# Designing a minibinder against an Adineta biotin carboxylation domain-containing protein

The target was a biotin carboxylation domain-containing protein from Adineta, possibly a single domain of it.

Target sequence: MFKSVLIANRGEIVIRVARTLRQLGIESIGIYSEADRYSDHVIAVDRAIELKGAPSGEIYLHGDLIIEIAKKEKAEAVFPGYGFLSENADFAQDCESAGLCFIGITSEQI

Starting binder: SERRLMAALVQQAIFLPDVADLGAGDPRRRARFAREIVAELRRLRRESRGSRELFALASRLLREAQRMYREAVEEARRQ

A model of the two together, with the target as the first chain:
């Protein structure tokens, strides 16, 4: 089983995923922009890393920065949640090329 | 590979609770989603026979998905 998963998102989806990962015995690594420093998802994850080097509104779309931190923190996989980079094929490929397993969730089917 | 099986199982574990929310008030839709998850988990469980840990996880998730399916079908029959 994965030892740790980085959740490349913010807000309520991170809280739900962190809960599921904990039930599976997997460490959750969260990220946040400075604007989200006091958001509930920051305290819901096992570890939370503030990302800098881009404007706060762009942090969750900054794929290279997210991959850099995932590698530095020794995450084994990346879960993108919904929105942001979740449907970005280049990001998914870049994760795999960096040795990170991409746990993608497709758009909701109707 | 075992790594891709892990990823697929984690994805199903995350998605399963979401089916209850997506199908709220629509038990037929919830049953369709649950049935698709049951089918995928049966496949993943077969592929996980080489790993006790992954087979156990797939089996647990499959029981949960089957329960969700049965409850959704029962609710739909009462409407």
């Amino acid at each position: 089983m994965f030892k740790s998963v980085l959740i490349a998102n913010r807000g309520e989806i991170v809280i739900r995923v962190a809960r599921t990962l904990r039930q599976l015995g997997i460490e959750s690594i969260g990220i946040y922009s400075e604007a989200d420093r006091y958001s509930d998802h920051v305290i819901a994850v096992d570890r939370a890393i503030e990302l800098k080097g881009a404007p706060s509104g762009e942090i969750y779309l900054h794929g290279d920065l997210i991959i850099e931190i995932a590698k530095k923190e020794k995450a084994e996989a990346v879960f993108p949640g919904y929105g942001f980079l979740s449907e970005n094929a280049d990001f998914a490929q870049d994760c795999e090329s960096a040795g990170l397993c991409f746990i993608g969730i497709t758009s909701e089917q109707i | 590979s075992e790594r891709r099986l892990m990823a697929a199982l984690v994805q199903q574990a995350i998605f399963l609770p979401d089916v209850a929310d997506l199908g709220a008030g629509d038990p037929r839709r919830r049953a369709r989603f649950a049935r698709e998850i049951v089918a995928e988990l049966r496949r993943l469980r077969r592929e996980s026979r080489g790993s006790r840990e992954l087979f156990a996880l797939a089996s647990r998730l499959l029981r949960e998905a089957q329960r969700m399916y049965r409850e959704a079908v029962e609710e739909a029959r009462r409407q």

Nothing was measured in a lab: all structures and outcomes were computed predictions.

1. The first trial made Ala13Ile/Asp18Tyr in the starting binder, the initial reference. Binder Ala13 grazed target Thr20 and Leu24, while Asp18 formed a salt bridge with target Arg16 and a hydrogen bond with Tyr82. Predicted binding was greatly reduced, and the reference stayed. The model could not place this binder reliably, so crowding at position 13 and loss of the charge pair were only possible explanations.

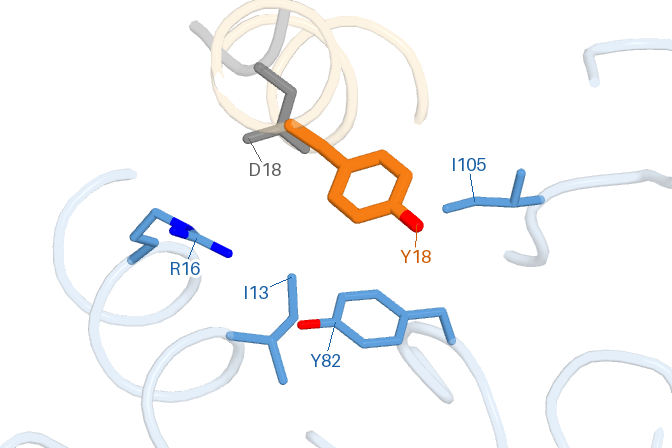
Asp18Tyr near target Arg16 and Tyr82, with the old side chain gray, the new one orange and target residues blue. The close-ups each come from a single predicted structure, whose polar contacts are dashed; the description keeps to bonds found in a majority of the models.

2. In Val10Ile/Glu36Leu, binder Val10 had rested against target Phe2 and Ile103, and Glu36 had no consistent partner. Predicted binding was essentially unchanged, and neither replacement was kept. Isoleucine also reached target Ile26, suggesting that this hydrophobic patch had room for another carbon without clearly rewarding it.

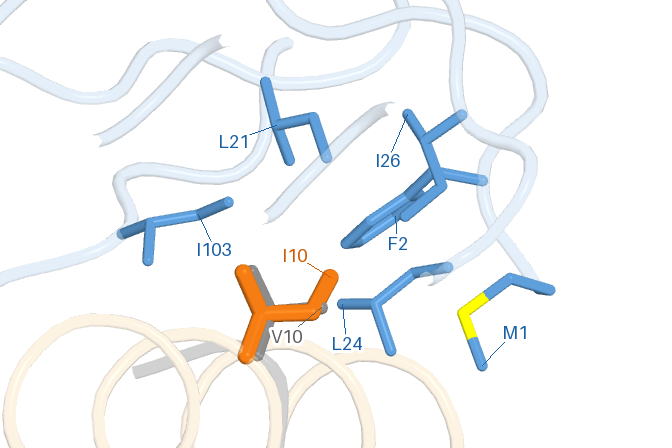
Val10Ile among target Phe2, Ile26 and Ile103.

3. Asp18Glu/Leu22Ile lengthened the acid facing target Arg16 and Tyr82 and changed a leucine with no lasting target contact. Predicted binding improved, and this design became the reference. Glu18 kept the salt bridge and also lay against Arg16, while binder Val10 gained contact with target Met1. Ile22 found no partner, so the longer acid seemed the likelier contributor, though it was not tested alone.

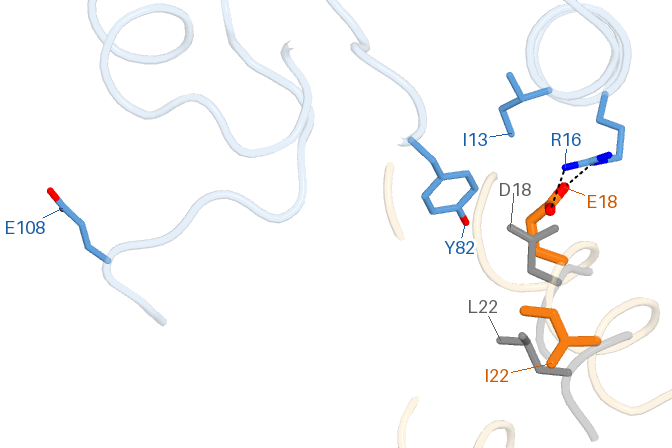
Asp18Glu/Leu22Ile with target Arg16, Tyr82 and Glu108.

4. Ile22Leu/Glu71Asp altered two binder residues that did not regularly touch the target. The model found binding about as likely as before, and the reference stayed. Neither new residue engaged the target, which fit the idea that position 22 had mattered little in the previous trial.

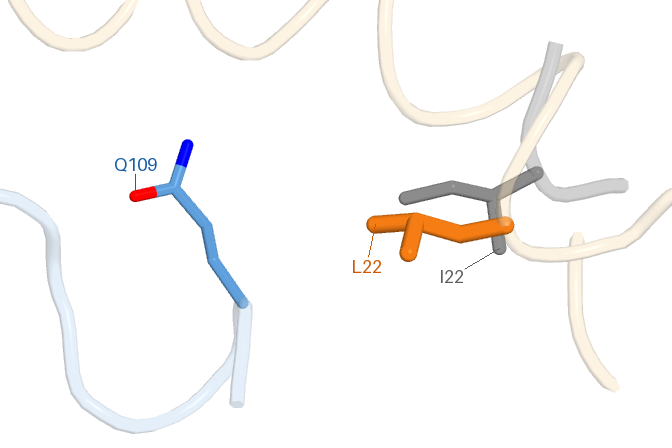
Ile22Leu shown with target Gln109.

5. Ala7Gly/Glu18Lys removed a methyl group lying against target Phe2 and reversed the charge facing Arg16. Predicted binding held roughly level, and the pair was not adopted. Gly7 only brushed the target, and Lys18 leaned on target Tyr82. Binder Asp21 took over the salt bridge to Arg16, which may have cushioned the reversal.

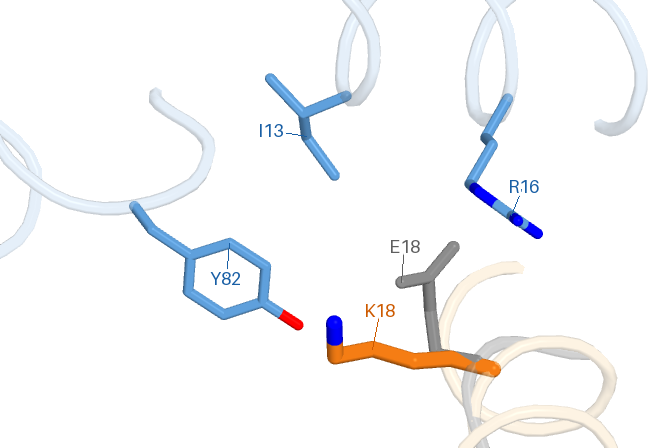
Glu18Lys near target Arg16 and Tyr82.

6. Met6Gln/Glu18Asp changed the methionine touching target Met1 and Phe2 and shortened the acid paired with Arg16. The design was predicted to bind more weakly and was dropped. Gln6 retained both neighbors and hydrogen-bonded to the Phe2 backbone. Asp18 kept the salt bridge without the close packing, and binder Val10 lost target Met1. Poorer nonpolar contact may have outweighed the new bond.

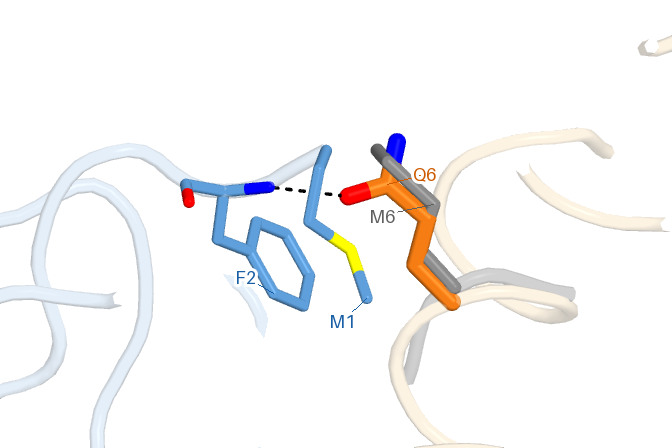
Met6Gln beside target Met1 and Phe2.

7. Glu18Tyr/Glu53Leu replaced two binder acids, the first paired with target Arg16 and the second touching target Met1 and hydrogen-bonding to its backbone. This was computed to be unfavorable, so the reference stayed. Both new side chains still touched their partners, but the salt bridge and hydrogen bond were gone, as was binder Val10's contact with Met1. Bulk apparently could not substitute for polar pairing at one or both sites.

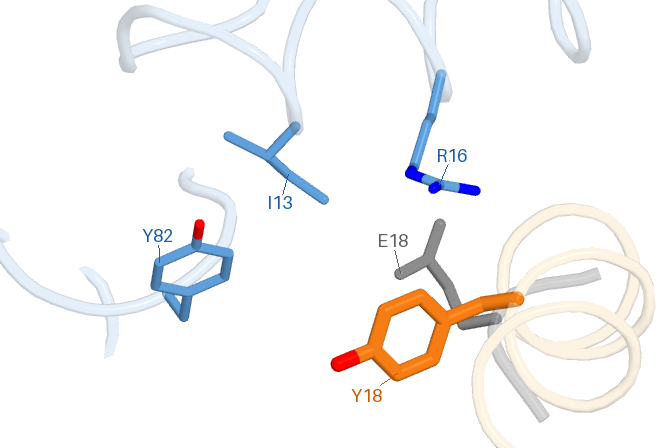
Glu18Tyr with target Arg16 and Tyr82.

8. Met6Leu/Ala7Val changed two binder residues resting on target Phe2, with Met6 also meeting target Met1. Predicted binding was reduced, and both replacements were discarded. Leu6 kept the same neighbors and Val7 added target Cys101, but binder Val10 lost Met1. The branched side chains may have nudged the helix out of its preferred fit.

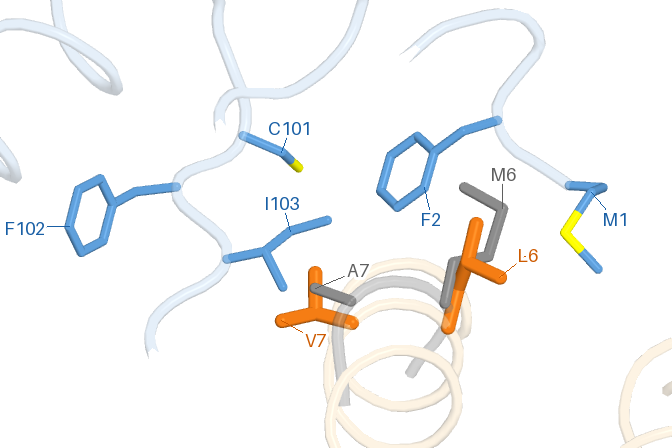
Met6Leu/Ala7Val near target Met1, Phe2 and Cys101.

9. Next came Arg3Lys/Ala7Pro. Binder Arg3 had hydrogen-bonded to the backbone of target Glu76 and Gly99 and touched Cys101, while Ala7 met target Phe2. By the model, this design was far less likely to bind, and it was set aside. Pro7 touched Phe2 and Cys101, but Lys3 held on to nothing. Lysine lacks arginine's broad hydrogen-bonding group, and proline can distort a helix, so either could have contributed.

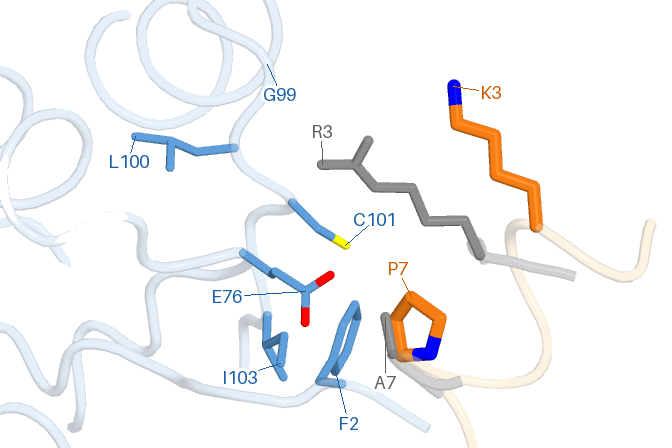
Arg3Lys/Ala7Pro with target Phe2, Glu76, Gly99 and Cys101.

10. Glu53Ile/Arg60Met altered the binder's third helix, where Glu53 bonded to the backbone of target Met1 and Arg60 skimmed target Leu24. Weaker binding was predicted, and the reference stayed. Neither new residue maintained contact with the target. As in trial 7, losing the hydrogen bond from position 53 was a plausible cost.

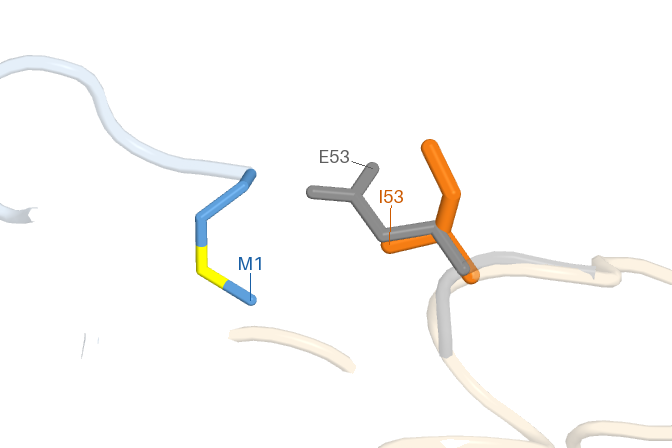
Glu53Ile shown with target Met1.

11. Gly23Leu/Phe33Tyr changed residues in the binder's first and second helices, neither of which had a regular target partner. The pair was computed to be favorable and was carried into a new reference. Leu23 reached target Ile110, while Tyr33 lay along Glu108, Gln109 and Ile110 and hydrogen-bonded to the Gln109 backbone. Binder Gln11 also gained packing and a backbone hydrogen bond with target Ile105, and binder Phe15 met target Thr106. Together, the added hydrophobic side chain and hydroxyl probably secured the target's C-terminal loop.

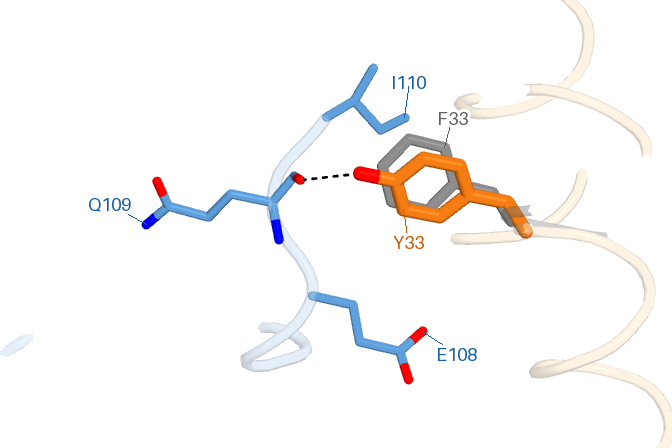
Phe33Tyr beside target Glu108, Gln109 and Ile110.

12. Val10Ala/Glu53Leu shrank the valine touching target Met1, Phe2 and Ile103 and removed the acid bonded to Met1. Predicted binding fell sharply, and the reference stayed. Ala10 scarcely reached Ile103, Leu53 scarcely reached Met1, and the recent gains at binder Gln11 and Phe15 disappeared. Glu53Leu had accompanied a smaller loss in trial 7, hinting that an underfilled hydrophobic patch added to the damage here.

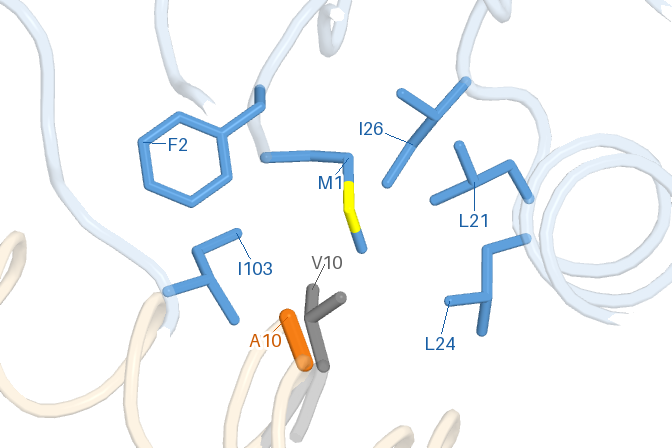
Val10Ala among target Met1, Phe2 and Ile103.

13. In Ala13Gly/Leu23Ile, binder Ala13 had lightly touched target Thr20 and Leu24, and Leu23 had rested on target Ile110. The design was predicted to bind much more weakly and was not kept. Ile23 lost Ile110, Gly13 only grazed Thr20, and binder Gln11 let go of target Ile105. Glycine and isoleucine favor helices less than the residues they replaced, so a less stable first helix may have compounded these losses.

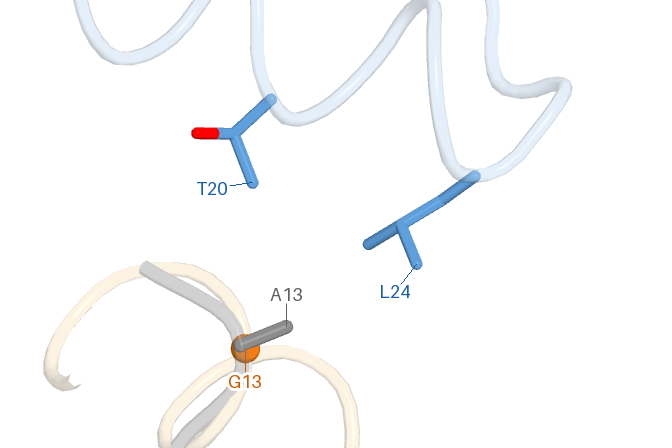
Ala13Gly near target Thr20 and Leu24.

14. Met6Glu/Ala8Gly replaced the methionine against target Met1 and Phe2, along with an alanine that had no persistent contact. There was little change in predicted binding, and the reference stayed. Glu6 kept both neighbors and bonded to the Phe2 backbone, while binder Leu57 reached Met1. These gains may have balanced the packing lost at binder Val10, Gln11 and Glu18.

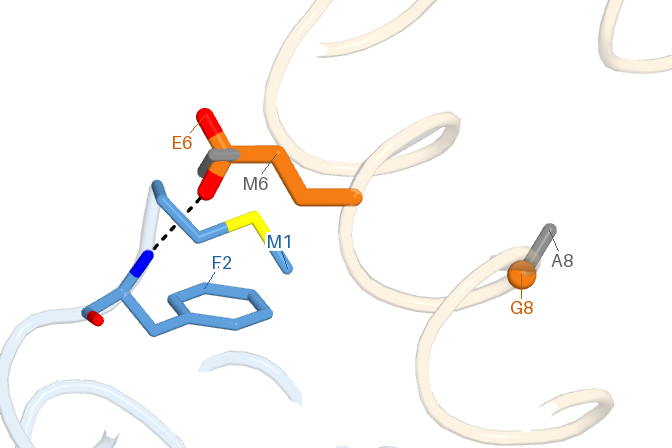
Met6Glu/Ala8Gly with target Met1 and Phe2.

15. Met6Glu/Phe15His combined the same replacement beside target Met1 and Phe2 with a change to the ring touching target Thr106 and Ile110. The computed effect was about neutral, and neither was adopted. Glu6 bonded to the backbone of both its neighbors, although binder Arg3 lost its bond to target Gly99. His15 preserved the ring's contacts, suggesting that a more polar ring could serve there.

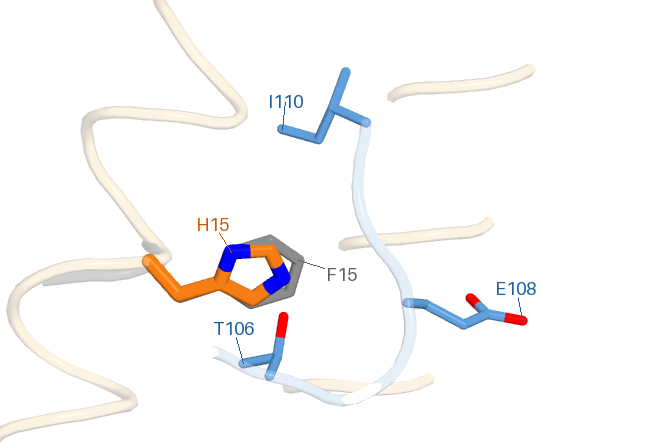
Phe15His beside target Thr106 and Ile110.

16. Phe15His/Glu18Asp changed the ring against target Thr106 and Ile110 and the acid paired with Arg16. Predicted binding was again about unchanged, leaving the reference in place. His15 kept both partners and Asp18 kept the salt bridge. Any advantage of the longer acid therefore seemed to depend on the surrounding design.

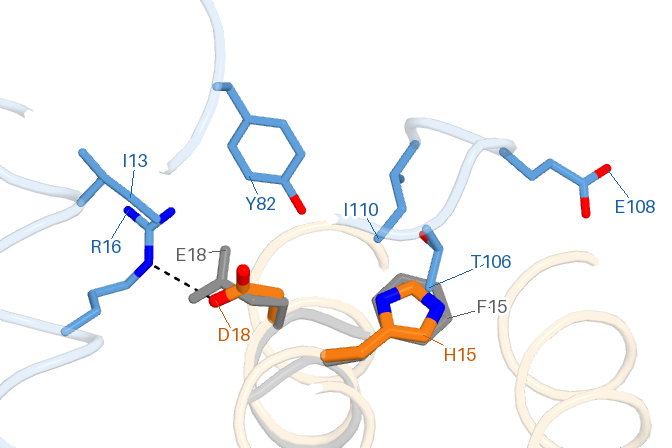
Phe15His/Glu18Asp with target Arg16, Thr106 and Ile110.

The best design came from trial 11 and carried Asp18Glu/Leu22Ile/Gly23Leu/Phe33Tyr. It was predicted to bind more tightly than the start, with a confidently modelled interface.

Final binder: SERRLMAALVQQAIFLPEVADILAGDPRRRARYAREIVAELRRLRRESRGSRELFALASRLLREAQRMYREAVEEARRQ

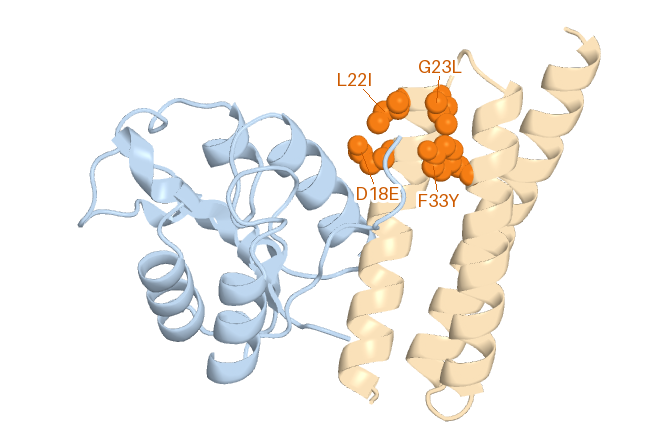
The final complex, with the target pale blue, the binder pale orange and the side chains of Asp18Glu/Leu22Ile/Gly23Leu/Phe33Tyr as orange spheres.

The predictions favored a first helix with a closely fitted hydrophobic face: valine or isoleucine at binder position 10 against target Phe2 and Ile103, a small residue at 7, and alanine at 13. Binder Ile14, never varied, covered target Val17, Thr20 and Phe79. The target's C-terminal loop was best held by binder Leu23 and Tyr33 together, supported by Gln11 and a phenylalanine or histidine at 15.

Around that face, the model favored polar anchors: binder Arg3 and Glu53 bonding to the target backbone, and an acid within reach of target Arg16, usually at position 18. Position 6 accepted methionine or glutamate. Because replacements came in pairs, individual blame remained uncertain, but the predictions argued against tyrosine at 18, hydrophobic residues at 53, lysine at 3, glutamine or leucine at 6, valine or proline at 7, alanine at 10, glycine or isoleucine at 13, and isoleucine at 23.